Engineer: The target is a DndE family protein from Bacillaceae: MARIKLSKQGFTYLSVIMAELGMELGEGKKNERPDALRIAFAKGLTADSLPDENEKKDWSDFEAPTTAIAKENNLLLFKHLMINRLGKKIPDEEIEKYISLFIDHGLKVMYQEIQNLTHMDNYIIYLWEKHANMIK

The starting binder is an antibody Fv: VH: QVQLVESGGGLVKPGGSLRLSCAASGFTFSDYILSWVRQAPGKGLEWVGRIRRKRKSYTTDYAAPVKGRFTFSRDDSKNTLYLQMSSLKTEDTALYYCTTDGLPYVYGDDNFEYWGQGTLVTVSS VL: DIQMTQSPSSLSASVGDRVTITCRASQSIDLNLNWYQQKPGKAPKFLIYAASVLAGGVPSRFRGSGSGTDFTLTISSLQPEDFATYYCQQTKSDSFTFGQGTKVEIK

Modelled complex:
Amino acid sequence: MARIKLSKQGFTYLSVIMAELGMELGEGKKNERPDALRIAFAKGLTADSLPDENEKKDWSDFEAPTTAIAKENNLLLFKHLMINRLGKKIPDEEIEKYISLFIDHGLKVMYQEIQNLTHMDNYIIYLWEKHANMIK
Amino acid sequence: QVQLVESGGGLVKPGGSLRLSCAASGFTFSDYILSWVRQAPGKGLEWVGRIRRKRKSYTTDYAAPVKGRFTFSRDDSKNTLYLQMSSLKTEDTALYYCTTDGLPYVYGDDNFEYWGQGTLVTVSS
Amino acid sequence: DIQMTQSPSSLSASVGDRVTITCRASQSIDLNLNWYQQKPGKAPKFLIYAASVLAGGVPSRFRGSGSGTDFTLTISSLQPEDFATYYCQQTKSDSFTFGQGTKVEIK
């Protein structure tokens, strides 16, 4: 089974980010962690910087199935988006590696954005204002 | 609904052996990394080690004081975690808890950690 | 191993008091810090993770803060059910380490 991984730092950032977004981890109602990971993937793809492929990451024990991020119909779309962003081909066996790299990168970017907020700012409003043309 | 129940504690002499069990219910046991944590009487918490999931070939980490003397195993078909202790020392005297360690699966309950009530191991001559 | 030092080791307080407990790591652990509450004769209860995020069902009077080496647990208005021992735990390394505990007692 293909699995998505996060660095130890990335998972900690995910925890803070979900709290800032008011996202819940299942109470018999819903688990919003997959949505947070999708947002982080999008943030990683659209960031000004690319993930550092050469960085030796301290991987956590966190794992998620690829279907938490993309159903099979969408996996080819995510591969294409990553190929376009990187400007190089991605072998099929490395798709999960790159998805993990972009998610981990997006988590870092989001955490840095949260750290730059003043005590009066709201991160949801910040994201809305920054990305309004992407909502349509 | 979630339960972790330890058993197998008791009195043993130094140099002896003992096997603890932790029976789990109310959650998908095979999705969790599991740990043992101990607490000497009147003292604080001390992490003993962990055992990972089948997908990671059940790899283990042990705290330095127990490495080489304690062995973790798990039987996912019986929802049971085991701790085999050997060459026991008086400083191993403690209440032994099993707990989930690591992160819940993405599609699961939102609790990160579940704890048993502990089983007492006394190592005394 | 990363050593975790809690301060104070014990304190006495009255219902309604603001209580502050500190935890210091021997090296940076970034945000990789948990807090636990333990009442006598009971298993520990998970309270805070990632230094500041409340676990499910934890009252909002609990607050965690800090990063790097210095961390704080604050109870804004102590309730009768909060008299317990509190432990911090670093989760940065593969060999987890707890602080020695802080006992919060009724005056």
């Amino acid at each position: 089974m293909a699995r998505i991984k996060l660095s130890k730092q990335g998972f900690t950032y995910l925890s803070v980010i979900m709290a800032e977004l008011g996202m819940e981890l299942g109470e018999g109602k819903k688990n919003e962690r997959p949505d947070a990971l999708r947002i982080a993937f999008a943030k990683g793809l659209t960031a000004d910087s690319l993930p550092d492929e050469n960085e030796k990451k301290d991987w956590s024990d966190f794992e998620a199935p690829t279907t938490a991020i993309a159903k099979e119909n969408n996996l080819l779309l995510f591969k294409h988006l990553m190929i376009n962003r990187l400007g190089k081909k991605i072998p099929d066996e490395e798709i999960e590696k790159y998805i993990s790299l972009f998610i981990d990168h997006g988590l870092k970017v989001m955490y840095q954005e949260i750290q730059n907020l003043t005590h009066m700012d709201n991160y949801i409003i910040y994201l809305w204002e920054k990305h309004a043309n992407m909502i349509k | 609904q979630v339960q972790l129940v330890e058993s197998g504690g008791g009195l043993v002499k130094p140099g002896g052996s003992l096997r603890l069990s932790c029976a789990a219910s109310g959650f998908t046991f095979s999705d969790y990394i599991l740990s043992w944590v101990r607490q000497a009487p009147g003292k604080g918490l001390e992490w003993v080690g962990r055992i990972r999931r089948k997908r990671k070939s059940y790899t283990t980490d042990y705290a330095a004081p127990v490495k080489g003397r304690f062995t973790f195993s798990r039987d996912d078909s019986k929802n049971t975690l085991y701790l085999q202790m050997s060459s026991l020392k008086t400083e191993d005297t403690a209440l032994y808890y099993c707990t989930t360690d690591g992160l819940p699966y993405v599609y699961g309950d939102d609790n990160f950690e579940y704890w048993g009530q502990g089983t007492l191991v006394t190592v005394s001559s | 191993d990363i050593q975790m030092t809690q301060s104070p080791s014990s304190l006495s307080a009255s219902v309604g008091d603001r209580v502050t407990i500190t935890c210091r790591a021997s090296q940076s652990i970034d945000l990789n810090l948990n807090w636990y509450q333990q009442k006598p004769g009971k298993a520990p209860k998970f309270l805070i993770y990632a230094a500041s995020v409340l676990a499910g069902g934890v009252p909002s009077r609990f607050r965690g803060s800090g990063s790097g080496t210095d961390f704080t647990l604050t109870i804004s208005s102590l309730q009768p059910e909060d008299f317990a021992t509190y432990y911090c735990q670093q989760t940065k390394s593969d060999s987890f380490t707890f602080g020695q505990g802080t006992k919060v007692e009724i005056k």

How does it sit?

Analyst: All structures and outcomes here are computed, not measured. Binder residues carry HC or LC for heavy or light chain, numbered sequentially along each; unprefixed residues are the target's.

CDR-H2 forms salt bridges with Asp61 and Glu63, while CDR-H3 lies against Phe11, Pro34, Phe62 and Pro65. The light chain meets the helix running from Lys8 to Ala19. Each candidate is compared with the template, the best design so far.

Engineer: Is combining HC Tyr107 to Trp, HC Phe112 to Tyr and LC Leu31 to Asn favourable or unfavourable?

Analyst: Unfavourable, by prediction. In the template, HC Tyr107 rests on Pro65 and Ala68, HC Phe112 grazes Arg33, and LC Leu31 covers Thr12 and Tyr111. The candidate cannot be placed reliably, so its contacts are unknown.

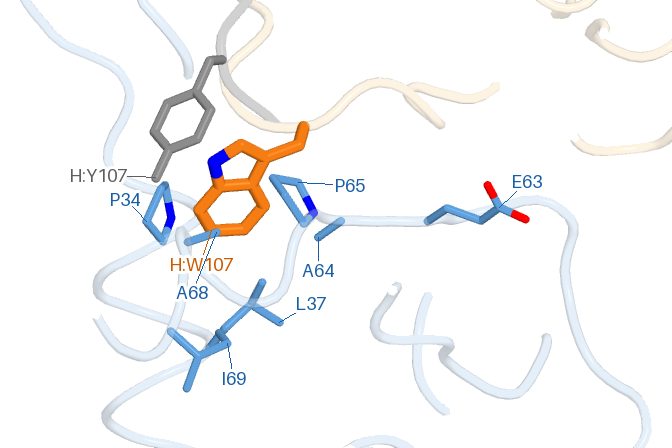
HC Tyr107 to Trp overlaid near Pro65 and Ala68, with the old side chain gray, the new orange and target residues blue. Throughout, dashed lines are the polar contacts of just the one model drawn; the text goes by what most predictions agree on, which may be fewer bonds.

Engineer: Are HC Arg55 to Lys, HC Tyr105 to Met and HC Tyr107 to His together bad news?

Analyst: Yes, predicted binding falls. The original residues pair with Glu63, hydrogen-bond to Arg3 and cover Pro65. Replacing both tyrosines may cost ring packing and hydrogen bonds, but there is no dependable pose to check.

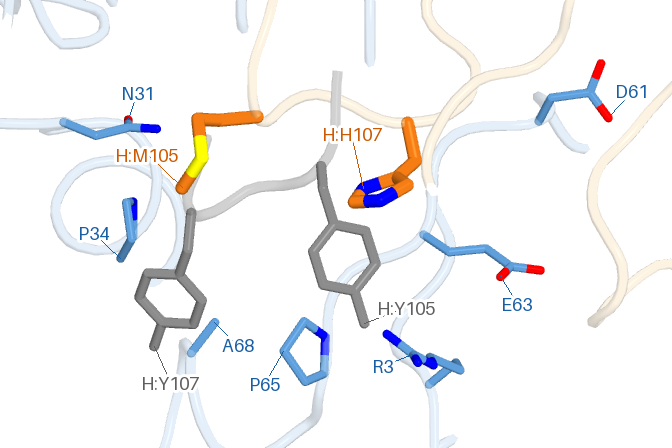
HC Tyr105 to Met and HC Tyr107 to His overlaid near Arg3 and Pro65.

Engineer: Does combining HC Arg50 to Asn, HC Leu103 to Asp and HC Asp110 to Met enhance binding?

Analyst: No, it reduces modelled binding. HC Arg50 pairs with Asp61 in the template, HC Leu103 meets Phe11, and HC Asp110 meets Leu25. Removing a salt bridge and putting charge beside a phenyl ring could both hurt, though the new pose is uncertain.

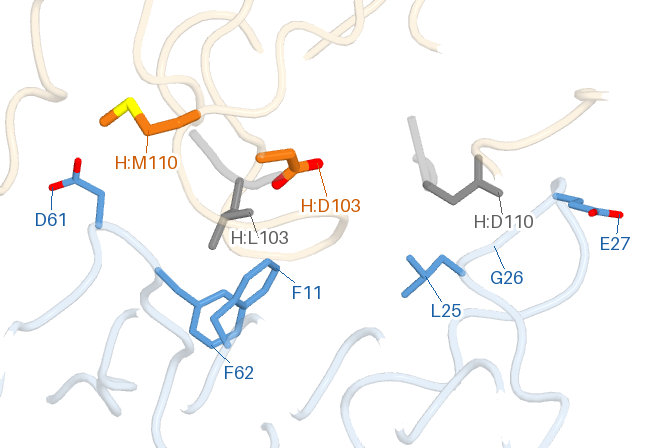
HC Asp110 to Met and HC Leu103 to Asp overlaid near Leu25 and Phe11.

Engineer: Do HC Val106 to Phe, HC Gly108 to Ala and LC Lys92 to Arg represent an improvement?

Analyst: Yes, a large predicted improvement, and this becomes the template. LC Arg92 keeps a backbone hydrogen bond to Lys8 and, despite that nearby positive charge, adds a salt bridge to Asp58. HC Phe106 bonds through its backbone to Arg33, replacing valine's Asn31 bond and nonpolar contacts. HC Ala108 loses glycine's faint touch on Asn31. The salt bridge may help, but no mutation is isolated.

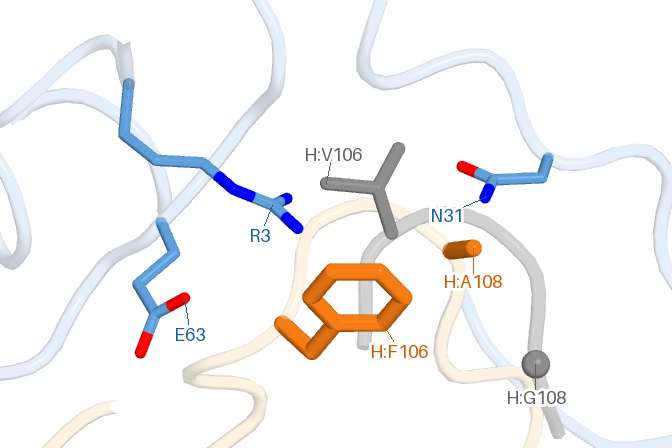
HC Val106 to Phe and HC Gly108 to Ala, with Arg3, Asn31 and Glu63.

Engineer: Is HC Asp110 to Thr favourable or unfavourable?

Analyst: Strongly unfavourable in the model. Threonine settles against Leu25, which aspartate only brushes, while HC Arg55 loses a hydrogen bond to Met1 and LC Asn32 gains one to Thr12. These shifts hardly explain the drop.

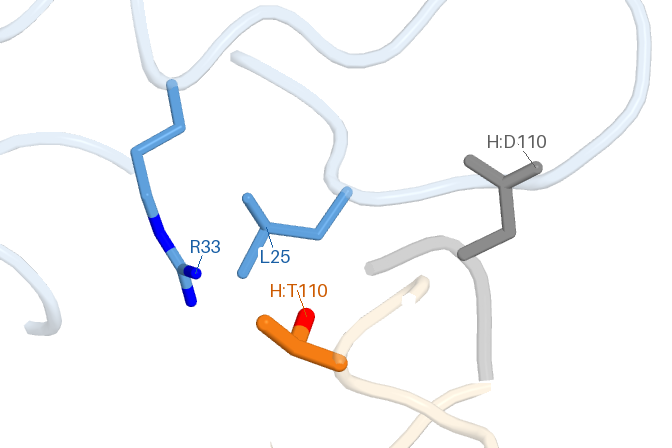
HC Asp110 to Thr beside Leu25 and Arg33.

Engineer: Is HC Tyr107 to Asp bad news?

Analyst: Yes, binding is expected to weaken. Tyrosine lies against Pro65, which aspartate scarcely reaches. The HC Arg50 salt bridge and the HC Phe106 bond to Arg33 also disappear.

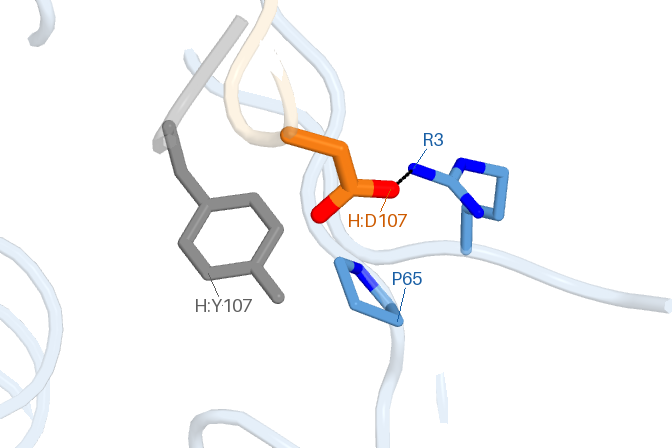
HC Tyr107 to Asp, with Arg3 and Pro65.

Engineer: Does HC Tyr107 to Glu enhance binding?

Analyst: No, it reduces predicted binding. Glutamate leaves Pro65 and only skims Asn31 and Arg33. Both acids suggest that proline's nonpolar ring suits tyrosine better than a carboxylate.

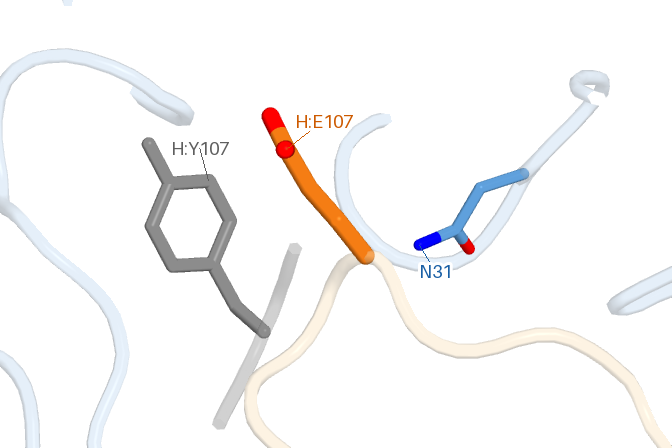
HC Tyr107 to Glu near Asn31.

Engineer: Is HC Pro104 to His an improvement?

Analyst: Yes, a computed improvement, carried into the template. Proline contacts Phe11; histidine keeps that and reaches Asp61 and Phe62. Its polar aromatic ring plausibly suits this mixed aromatic and acidic patch. HC Leu103 also gains a backbone hydrogen bond to Arg33, and HC Phe112 meets Leu25.

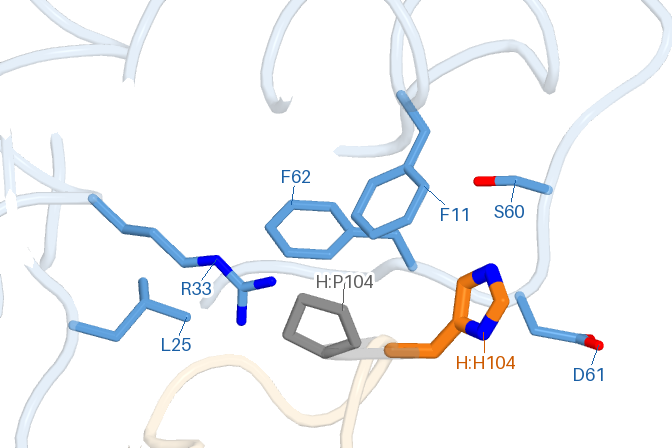
HC Pro104 to His among Phe11, Asp61 and Phe62.

Engineer: Is LC Asp30 to Glu favourable or unfavourable?

Analyst: Neither; the prediction looks neutral, so the template stays. Either acid in this CDR-L1 position only grazes Gln9.

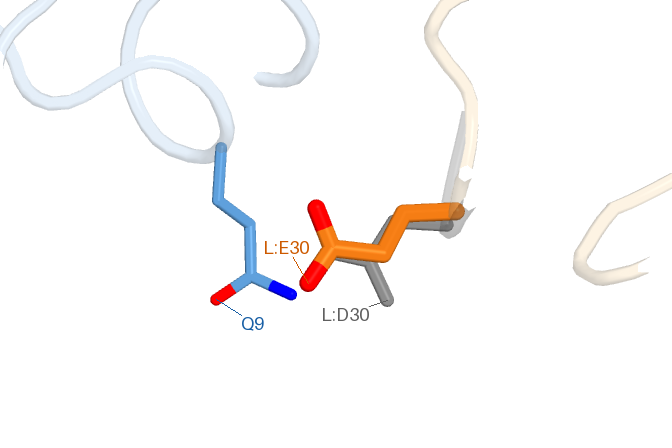
LC Asp30 to Glu beside Gln9.

Engineer: Are HC His104 to Lys, HC Ala108 to Thr and HC Asp110 to His bad news?

Analyst: Yes, predicted binding falls sharply. In the template, histidine occupies the Phe11 patch, alanine brushes Leu25 and Arg33, and aspartate lies near Glu27. With three mutations and no trustworthy pose, the cause stays open.

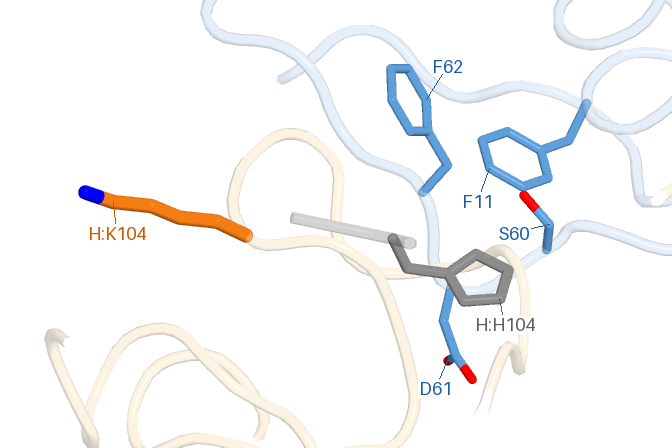
HC His104 to Lys overlaid near Phe11, Asp61 and Phe62.

Engineer: Does combining HC Arg55 to Ser, HC Ala108 to Gly and LC Arg92 to Tyr enhance binding?

Analyst: No, it reduces computed binding. Serine trades the Glu63 salt bridge for a hydrogen bond, tyrosine gives up the bridge to Asp58, and glycine remains peripheral. HC Arg50 also lets go of Asp61, so lost charge pairing is a plausible cause.

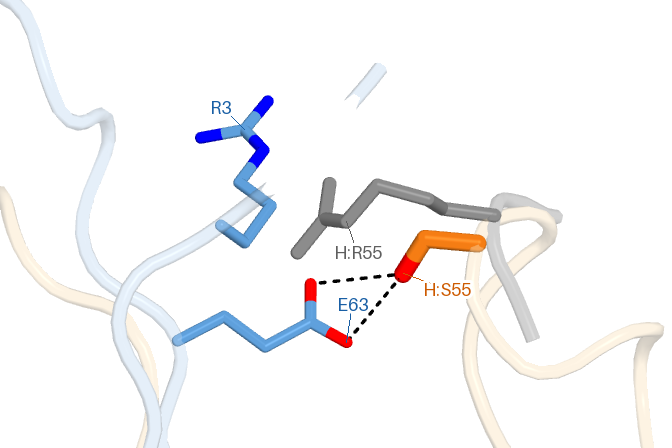
HC Arg55 to Ser, with Arg3 and Glu63.

Engineer: Is HC Asp109 to Glu an improvement?

Analyst: No, modelled binding is neither better nor worse, and aspartate stays. Packing against Gly26 and Glu27 gives way to backbone hydrogen bonds with them, apparently an even trade.

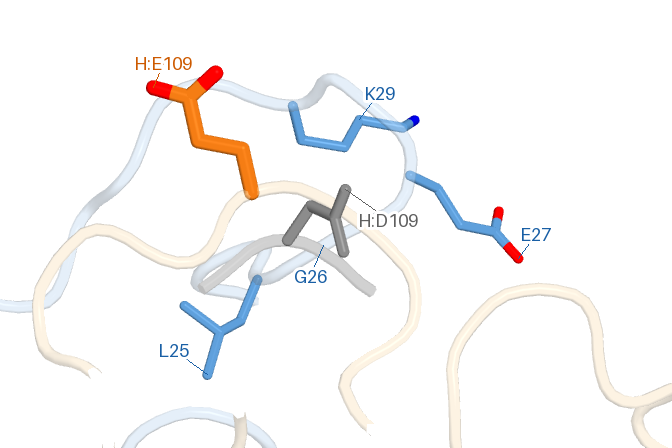
HC Asp109 to Glu beside Gly26 and Glu27.

Engineer: Is HC His104 to Arg favourable or unfavourable?

Analyst: Strongly unfavourable, by prediction. Arginine still meets Phe11, Asp61 and Phe62, so the contacts don't explain it. A compact ring may fit better than a long cation, consistent with the earlier lysine candidate.

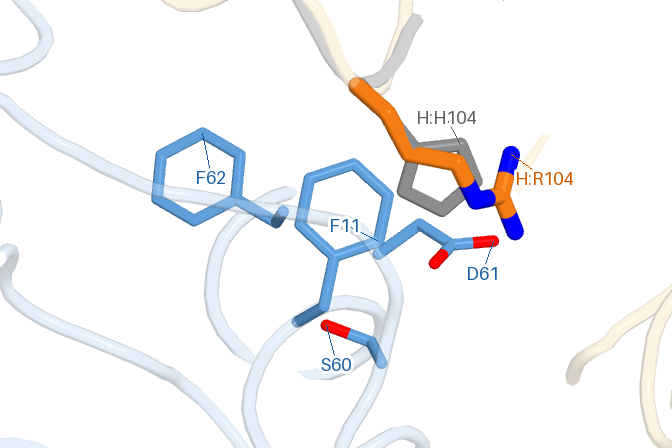
HC His104 to Arg among Phe11, Asp61 and Phe62.

Engineer: Is LC Asn32 to Ser bad news?

Analyst: No, neither good nor bad in the model, and the template stands. Asparagine skims Lys8 and Thr12, serine just Thr12. The HC Arg50 salt bridge disappears without evident cost.

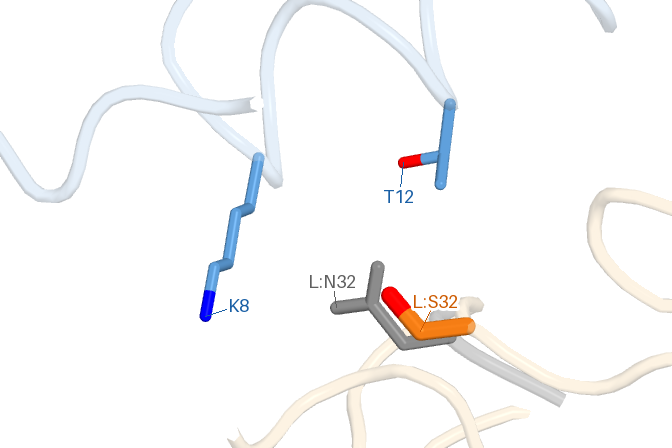
LC Asn32 to Ser near Lys8 and Thr12.

Engineer: Does combining HC Phe106 to Tyr, HC Asn111 to Arg and LC Arg92 to Tyr enhance binding?

Analyst: No, it greatly reduces predicted binding. In this template HC Phe106 nestles among Arg33, Pro34, Phe62, Ala64, Pro65 and Ala68. Tyrosine keeps those and adds Leu37, but loses the backbone bond to Arg33. The other mutations remove the HC Asn111 hydrogen bond to Glu27 and the Asp58 salt bridge. Any of these losses could contribute.

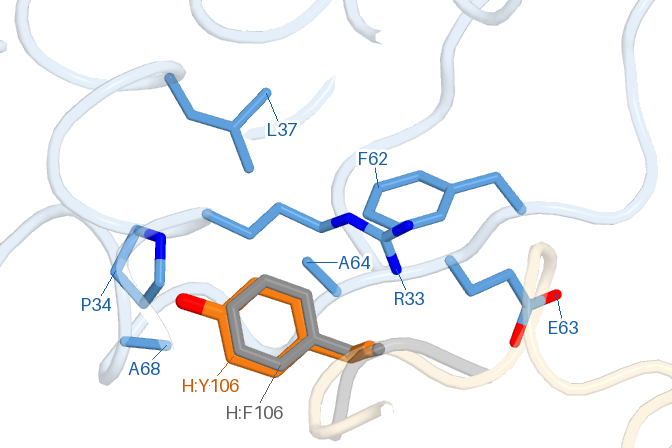
HC Phe106 to Tyr among Arg33, Pro34, Leu37 and Phe62.

Engineer: Is LC Thr91 to His an improvement?

Analyst: No, a large computed regression. Threonine hardly touches Lys8, and histidine has no stable target contact. CDR-L2 loses packing on Thr12 and Ser15, and HC Leu103 its Arg33 bond, so the added bulk may displace neighbouring loops.

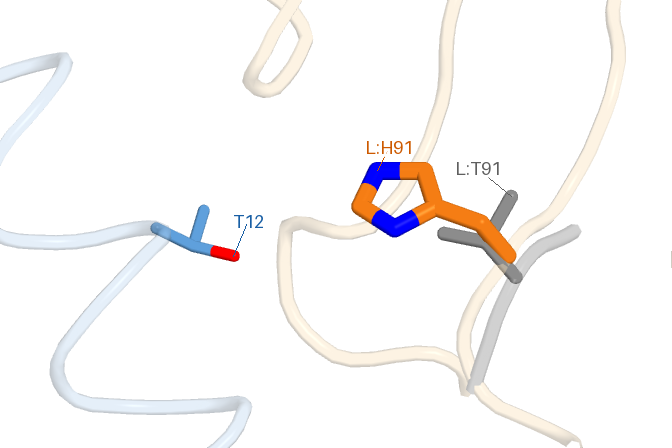
LC Thr91 to His, with Thr12.

Engineer: Is HC Phe112 to Val favourable or unfavourable?

Analyst: Neither; it is predicted neutral and is not kept. Valine loses the ring's contact with Leu25, which therefore seems dispensable.

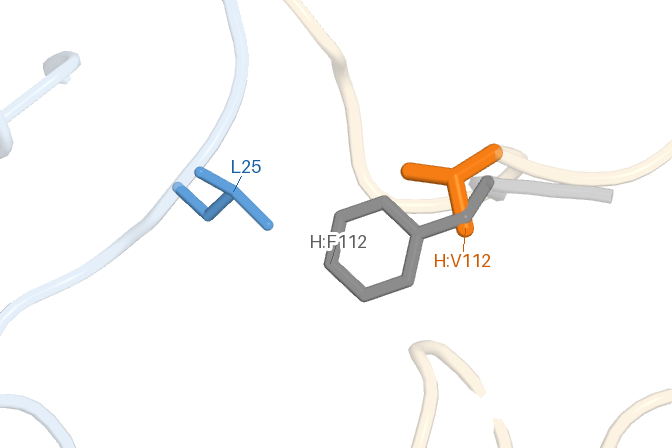
HC Phe112 to Val near Leu25.

Engineer: Which design is best overall?

Analyst: The one carrying HC Pro104 to His, HC Val106 to Phe, HC Gly108 to Ala and LC Lys92 to Arg. It is predicted to bind far better than the start, with a confidently modelled interface: VH: QVQLVESGGGLVKPGGSLRLSCAASGFTFSDYILSWVRQAPGKGLEWVGRIRRKRKSYTTDYAAPVKGRFTFSRDDSKNTLYLQMSSLKTEDTALYYCTTDGLHYFYADDNFEYWGQGTLVTVSS VL: DIQMTQSPSSLSASVGDRVTITCRASQSIDLNLNWYQQKPGKAPKFLIYAASVLAGGVPSRFRGSGSGTDFTLTISSLQPEDFATYYCQQTRSDSFTFGQGTKVEIK

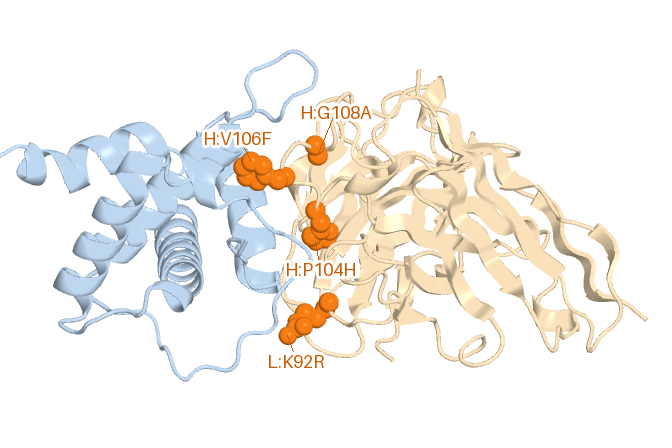
The final complex, with the target pale blue, the binder pale orange and mutated side chains as orange spheres.

Engineer: What does this target want from a binder?

Analyst: The predictions favour rings in CDR-H3: HC His104 against Phe11, Asp61 and Phe62, HC Phe106 among Pro34, Phe62 and Ala68, and HC Tyr107 on Pro65. Around them, they favour complementary charges, with basic CDR-H2 residues facing Asp61 and Glu63, LC Arg92 facing Asp58, and LC Asp94 facing Lys8. Nonpolar LC Leu31 and LC Val53 cover the helix. Support for HC Phe106, HC Ala108 and LC Arg92 comes only from combined mutations.

They disfavour acids at HC 107, long cations at HC 104, threonine in place of HC Asp110, and histidine in place of LC Thr91. Those last two positions make little contact with the target, so sparse contact alone does not make a position safe to change.